# Minibinder substitutions against the ModE Mop domain

The target was the Mop domain of the transcriptional regulator ModE from Yersinia pestis.

Target sequence: AGAADNALPGTVASIEPGNDHSEVIVTLTGGANLCSTQNNSELHALNLRVGSAVIAQFNADRVIIAT

Starting binder sequence: GLPENLLRIVLGEGEAPDIEESLGKLRGFFRNSGLLEFLQDPEQAKNITIRLRQSSEDDIEMEITYRGPERNLEFEAARDRAAELVRARYNQ

The predicted pose of the binder on its target:
């Protein structure tokens, strides 16, 4: 059973630091931007930098689209 | 409470020549609404930002915004249609 329903490759475009969480923007293949809030301890463990090649994963089972 | 990341980021290079191939269960909704066409056009995709946030205890809300030089009514219609198709999944 697919552990990662959506797996979107991209490149880290920016990391905006915050107190407990940081905003990470990934430019996906094709040019769209994916904005992710990551807690700082997990972000530090990944050692992400602007320019890092990444795969962004999420499960769409409970996703709704905002209007 | 739990500080959960709604998006899991892993280091690595992926091959994704087409965003459609990277989409899982959302693929049909994006295709049938017309939203996929915006994501597949690099000139339009660059104006689009996707954000996930926790909507309720178990639900995740995806915000898909367009920040081009002008308001894009075709994009807004496609997003709204995608939202309706996705919500209809839950009304079964």
């Amino acid at each position: 059973a697919g552990a990662a329903d959506n797996a979107l490759p991209g490149t880290v475009a920016s990391i905006e630091p915050g107190n407990d969480h940081s905003e990470v923007i990934v430019t996906l293949t094709g040019g769209a931007n994916l904005c992710s809030t990551q807690n700082n301890s997990e972000l530090h463990a990944l050692n992400l930098r602007v320019g890092s090649a990444v795969i962004a994963q999420f499960n769409a089972d409970r996703v709704i689209i905002a209007t | 409470g739990l500080p959960e990341n709604l998006l899991r980021i892993v280091l690595g290079e992926g091959e994704a020549p087409d965003i459609e191939e990277s989409l899982g269960k959302l693929r049909g909704f994006f295709r049938n609404s017309g939203l996929l066409e915006f994501l597949q056009d690099p000139e339009q995709a660059k104006n689009i930002t996707i954000r996930l946030r926790q909507s309720s205890e178990d639900d995740i809300e995806m915000e898909i915004t367009y920040r081009g030089p002008e308001r894009n009514l075709e994009f807004e219609a496609a997003r709204d249609r995608a939202a309706e198709l996705v919500r209809a999944r839950y009304n079964q």

The structures and binding effects described here may be plausible, but all were computed and none was measured.

## The strand edges and the first helix

The first variant, Thr49Glu in the binder's second strand, scored below the starting design. Thr49 had packed against target Asn33, which the glutamate only grazed, and the hydrogen bond from the backbone of binder Lys46 to Asn33 disappeared. Threonine is branched close to the backbone and suits strands, so it may have supported this edge better than the long, flexible glutamate.

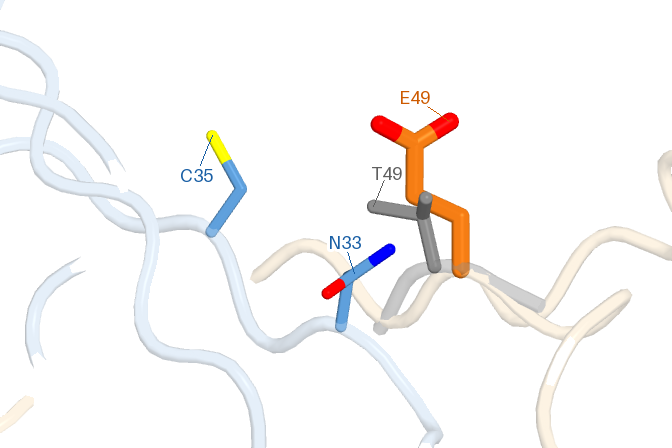
Thr49Glu beside target Asn33 and Cys35, with the old side chain in gray, the new one in orange and target residues in blue. The close-ups each come from a single predicted structure, whose polar contacts are dashed; the discussion ignores those that don't recur across predictions.

Val10Tyr + Gly12Lys + Lys25His + Met62Leu was predicted to bind more weakly than the starting design. In the first strand, Tyr10 kept its backbone pairing with target Ile55 but shifted its packing to Gln57, while Lys12 added packing on target Ala53, Val54 and Ile55. His25 gave up the lysine's salt bridge to target Asp61, and Leu62 preserved the methionine's contacts in the third strand. The lost charge pair could have mattered, but the effects of the four substitutions could not be separated.

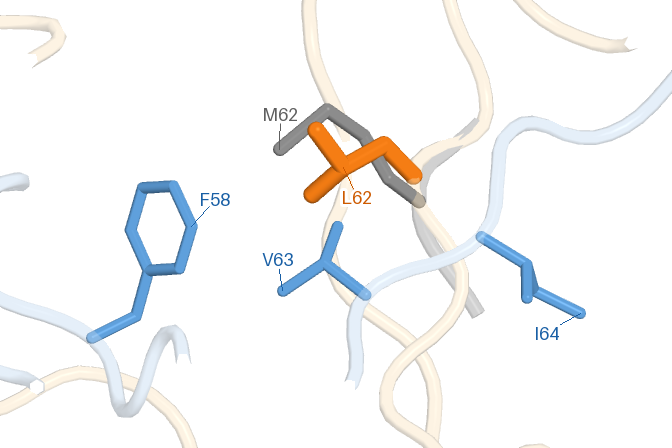
Met62Leu with target Phe58, Val63 and Ile64.

Glu4Ala + Gly12Trp scored slightly below the starting design. Binder position 4, in the N-terminal loop, had no lasting target contact with either side chain. Just past the first strand, Trp12 lay against target Val54 and Ile55 and kept the backbone hydrogen bond to Ala53, but lost the one to Val54. Some contacts with target Asn33 also went, so the losses may have offset the added nonpolar packing.

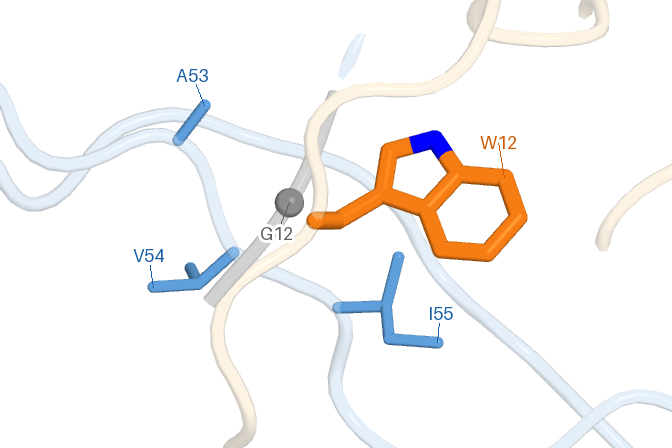
Gly12Trp with target Ala53, Val54 and Ile55.

Ser22Trp, in the binder's first helix, scored about level with the starting design, which remained the best design so far. Serine had formed a backbone hydrogen bond with target Ala7 and packed against Leu8. Tryptophan bonded through its backbone to target Asn6 instead and spread over Asn6, Ala7, Leu8, Leu34 and Phe58. Meanwhile binder Leu26 lost its packing on target Phe58 and Ala60, suggesting that one set of contacts had simply replaced another.

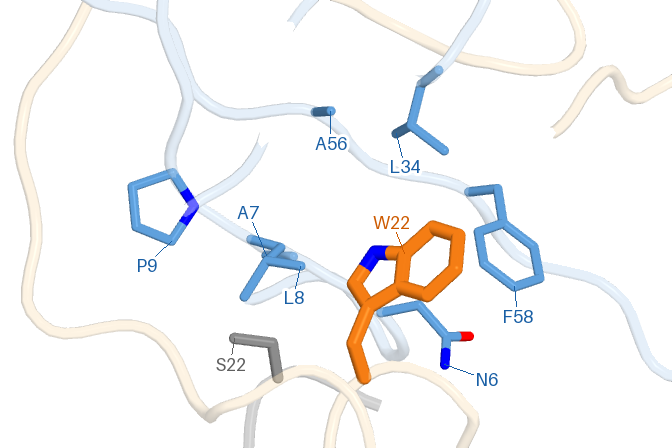
Ser22Trp among target Asn6, Ala7, Leu8, Leu34 and Phe58.

## The N-terminal segment and the binder's strands

For Glu4Ala + Leu7Val + Thr49Glu + Asp59Arg, the predicted effect was positive, and this became the best design so far. Leu7 had packed against target Phe58, whereas Val7 made a backbone hydrogen bond to target Gln38. In the third strand, Asp59 had only brushed target Arg62. Arg59 lay against target Ile64, and its binder neighbor Asp58 gained a salt bridge to Arg62.

Ala4 still had no steady partner, and Glu49 made only glancing contact with target Asn33 and Cys35. Since Thr49Glu alone had been unfavorable, positions 7 and 59 were the likelier sources of the gain, though neither substitution was tested alone. All four were carried forward.

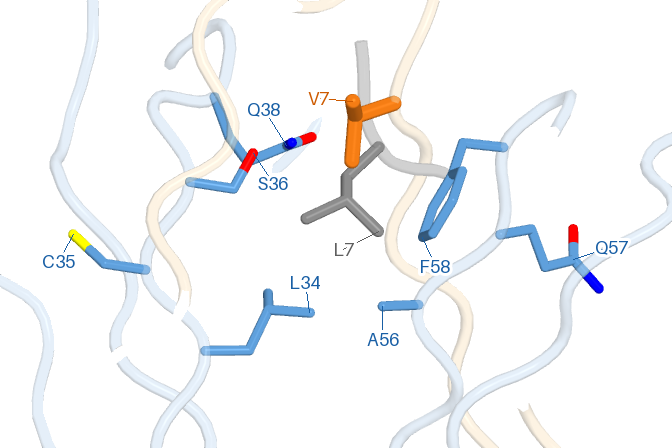
Leu7Val near target Ser36, Gln38, Gln57 and Phe58.

Adding Leu11Pro + Gly12Trp gave a variant predicted to bind more tightly, and both substitutions were kept. Packing at binder position 11 moved from target Leu46 to Leu48. Trp12 retained the backbone bond to target Ala53 and covered Val54 and Ile55, as a glycine could not. The binder's N-terminal loop also gained contacts with target His21, Asn39 and Glu42.

Gly12Trp had earlier been part of a slightly weaker-scoring variant, so its value may depend on its surroundings. Proline restricts the backbone and might have positioned the tryptophan well, or it might have helped on its own.

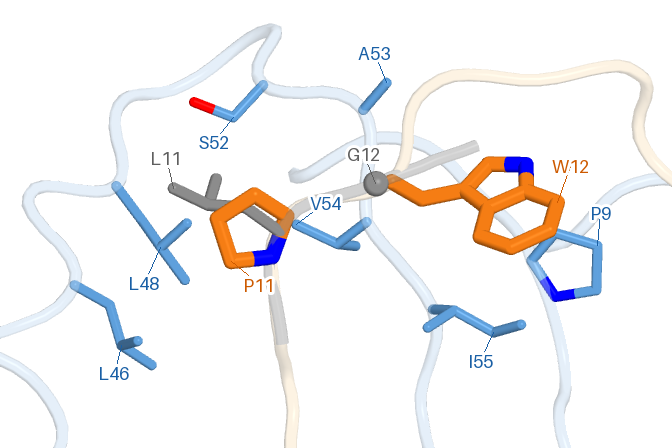
Leu11Pro + Gly12Trp with target Pro9, Leu46, Leu48, Ala53, Val54 and Ile55.

Met62Tyr scored far below the best design so far. From the third strand, the methionine had packed against target Phe58, Val63 and Ile65. Tyrosine kept the strand pairing and added a hydrogen bond to the backbone of target Asn59, but lost Ile65. The binder's N-terminal loop also lost bonds to target Asn39 and Glu42. A rigid ring with a polar tip probably fitted this hydrophobic patch less well than a flexible methionine.

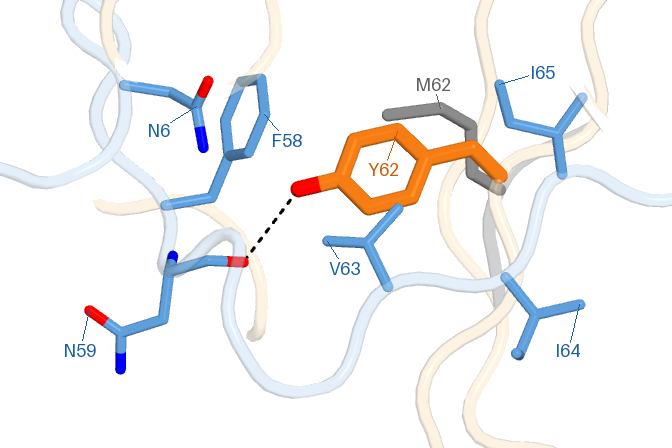
Met62Tyr with target Phe58, Asn59, Val63 and Ile65.

The predicted effect of Val7Asn was negative. Asparagine hydrogen-bonded to target Ser36 and touched Phe58, replacing the valine's backbone bond to target Gln38. Binder Leu2 lost its packing on target Asp20 and His21, and binder Pro3 lost its bond to target Asn39. The loop appeared to have rearranged, with its new contacts failing to make up for the old ones.

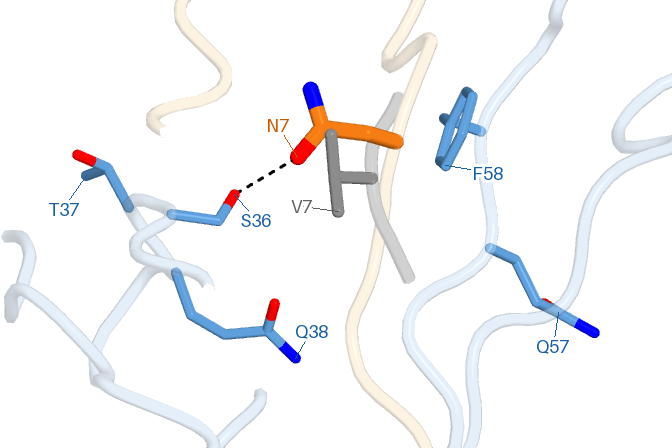
Val7Asn with target Ser36, Gln38 and Phe58.

Val7Ile + Ile9Thr + Arg51Tyr + Leu52Val was predicted to bind more weakly than the best design so far. Ile7 exchanged the bond to target Gln38 for packing on Phe58, and the smaller, more polar Thr9 no longer reached target Val24, Val26 or Ala56. In the second strand, Tyr51 could not maintain the salt bridge to target Glu23, and Val52 lost contact with target Phe58. Any of these changes could have contributed.

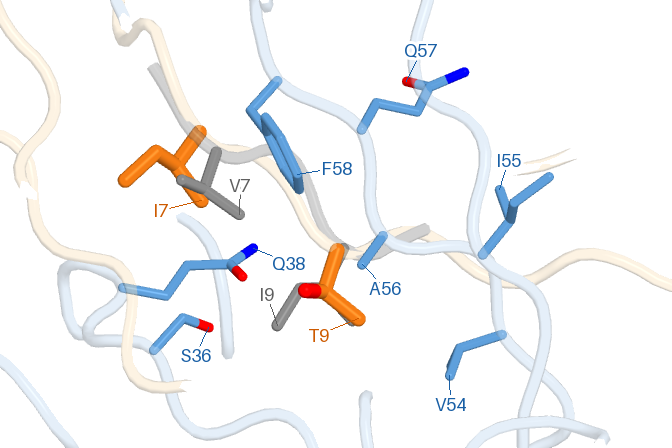
Val7Ile + Ile9Thr with target Ser36, Gln38, Val54, Ala56 and Phe58.

## The flanking helices and the hydrophobic patches

Lys46Gln, in the binder's fourth helix, left predicted binding essentially unchanged and was not kept. Lysine and glutamine both only skimmed target Gly31, consistent with a peripheral position where the charge mattered little.

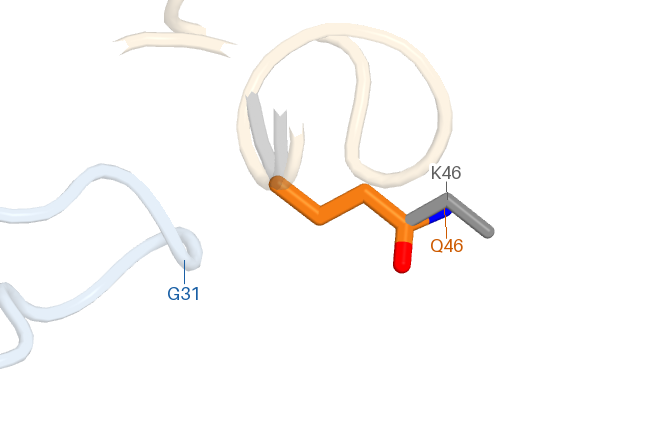
Lys46Gln beside target Gly31.

Leu23Val + Met62Tyr had a strongly negative predicted effect. In the first helix, Val23 packed against target Leu8 just as leucine had. Tyr62 again gained the bond to target Asn59 and lost contact with Ile65. Because Met62Tyr alone had caused a large drop, it was probably responsible here too, which left the effect of Leu23Val unclear.

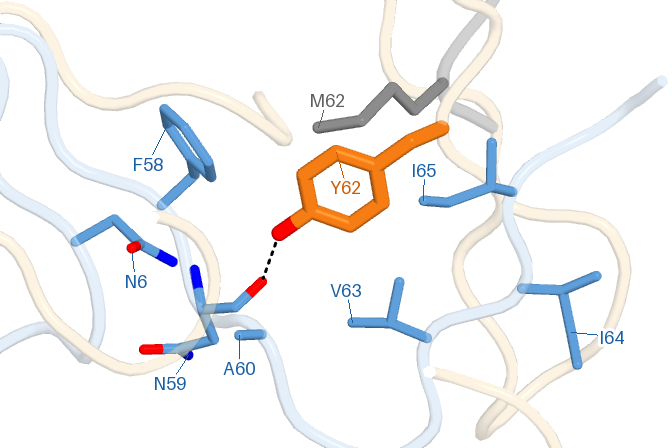
Met62Tyr surrounded by target Phe58, Asn59, Ala60, Val63 and Ile65.

Tyr90Lys, in the binder's C-terminal helix, scored below the best design so far. The tyrosine had rested on target Ala60 and Asp61, while lysine found no lasting partner, even with that aspartate in the area. The broad ring seemed more useful here than a positive charge on a mobile chain.

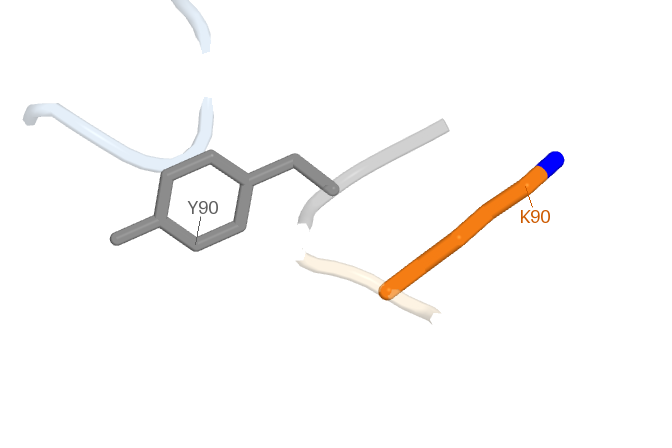
Tyr90Lys, with the old binder laid onto the new pose and no target residue near enough to draw.

With Ala4Tyr + Ile9Tyr, the binder was predicted to bind more weakly. Tyr4 made only marginal contact with target Glu42, much as alanine had. Tyr9 kept all of the isoleucine's partners, reached target Leu48 and hydrogen-bonded to Ser36, but binder Leu2 came away from target Asp20 and His21. The local contacts did not explain the drop, although crowding by the larger ring was one possibility.

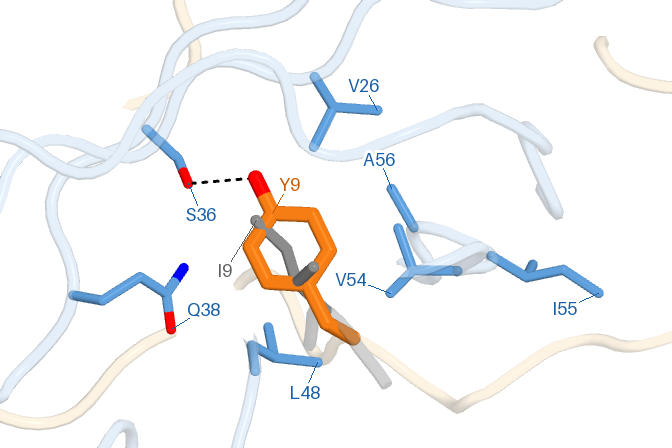
Ile9Tyr with target Val26, Ser36, Gln38, Leu48, Val54 and Ala56.

## Around target Ile65 and the binder's second strand

Ala82Phe scored slightly above the best design so far and took its place. From the C-terminal helix, alanine had scarcely reached target Ile65, whereas phenylalanine packed against it. Covering more of that nonpolar side chain was a reasonable explanation for the small gain, though contacts also shifted elsewhere.

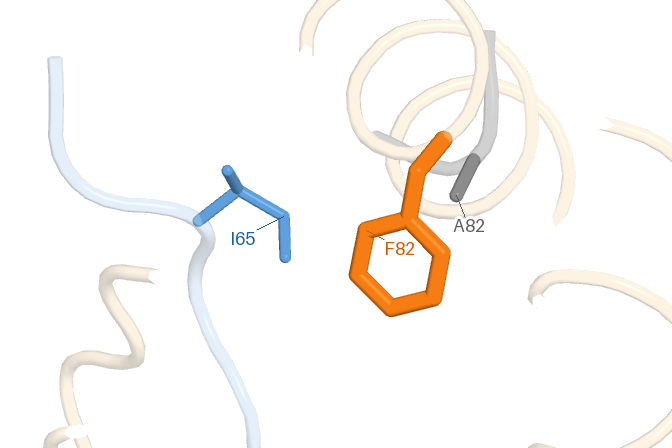
Ala82Phe beside target Ile65.

Pro11Met + Ile50Trp + Asp58Gln + Phe82Met scored far below the Phe82 design. No reliable binding arrangement emerged, so the new contacts could not be interpreted. Beforehand, binder Pro11 had packed on target Leu48, Phe82 had packed on target Ile65, and Asp58 had lightly touched target Arg62. Ile50 had paired through its backbone with target Asn33 and Cys35. A bulky tryptophan might have disrupted that pairing, but it was not tested alone.

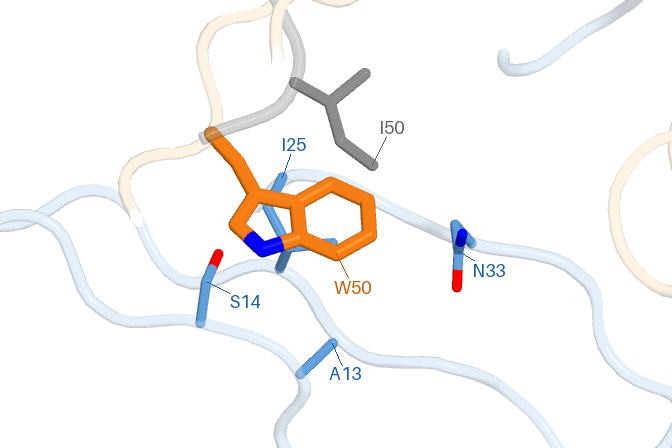
Ile50Trp, with the old binder laid onto the new pose, near target Ala13, Ser14, Ile25 and Asn33.

Ile50Gln was predicted to bind more weakly than the best design so far. The backbone bonds to target Asn33 and Cys35 survived, so the direct contacts did not account for the result. Isoleucine may have supported the second strand better, both through its preference for strands and by being nonpolar near hydrophobic target residues.

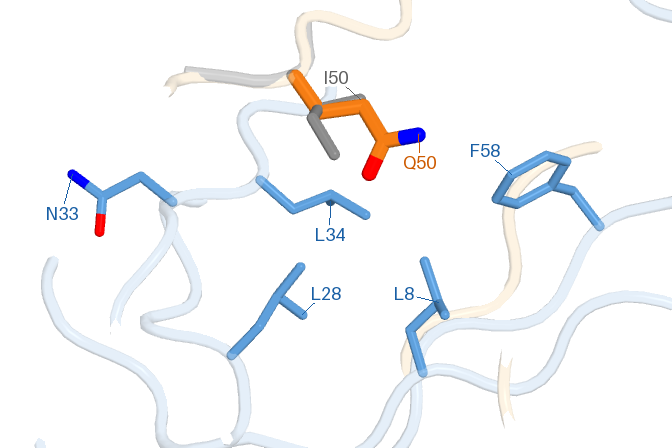
Ile50Gln with target Leu8, Leu28, Asn33, Leu34 and Phe58.

Arg87Glu, in the C-terminal helix, had a negative predicted effect and was not kept. Arginine had packed against target Ile65 and hydrogen-bonded to its backbone, while glutamate hardly reached it. Binder Gln92 also lost its contacts with target Val63, Ile64 and Ile65. Glutamate is shorter and cannot donate a hydrogen bond to a backbone carbonyl, which may have loosened this end of the binder.

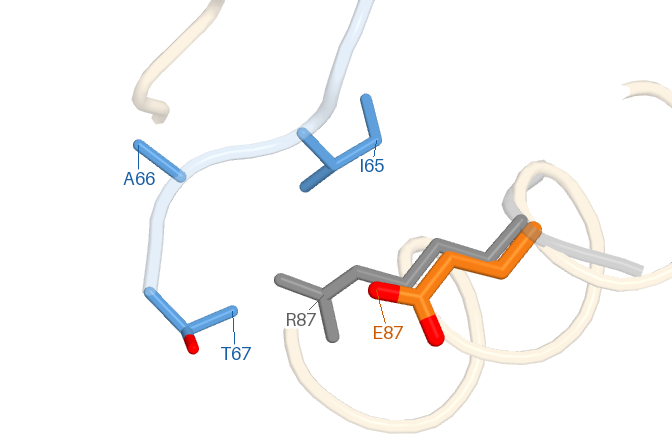
Arg87Glu with target Ile65, Ala66 and Thr67.

## The interface as a whole

The best design overall carried Glu4Ala + Leu7Val + Leu11Pro + Gly12Trp + Thr49Glu + Asp59Arg + Ala82Phe. It scored far above the starting design, and its interface was predicted with confidence.

Final binder sequence: GLPANLVRIVPWEGEAPDIEESLGKLRGFFRNSGLLEFLQDPEQAKNIEIRLRQSSEDRIEMEITYRGPERNLEFEAARDRFAELVRARYNQ

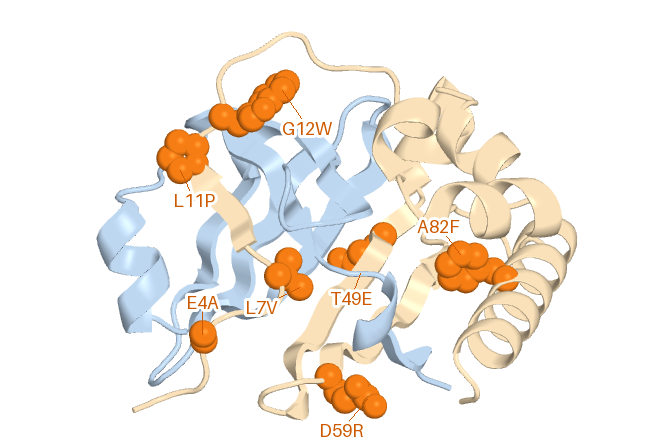
The whole final complex, with the target in pale blue, the binder in pale orange and side chains that differ from the start as orange spheres.

The predictions favored a binder that paired its backbone with three target strands: binder residues 8 to 12 with target Ala53 to Gln57, residues 48 to 52 with target Asn33 to Thr37, and residues 60 to 62 with target Arg62 to Ala66. Along these strands they favored medium-sized nonpolar side chains, most clearly Met62 and Ile50, and probably Ile9 and Leu52, which were changed only in combinations. Val7 was preferred to asparagine in the N-terminal loop. Pro11 with Trp12, Arg59, and the salt bridge from Arg51 to target Glu23 all belonged to the best design, though their separate contributions were not established.

On the binder's C-terminal helix, the predictions favored side chains with enough reach to meet the target: Phe82, modestly, against target Ile65, Arg87 as a hydrogen-bond donor to that residue's backbone, and Tyr90 over target Ala60 and Asp61. They argued most clearly against tyrosine at binder position 62, and also against glutamine at 50, glutamate at 87 and lysine at 90. Glutamate at 49 was unfavorable alone despite being carried along, and large aromatics at 9 and 50 appeared only in lower-scoring combinations. An extra hydrogen bond or a larger side chain often brought no predicted benefit when existing packing was lost in exchange.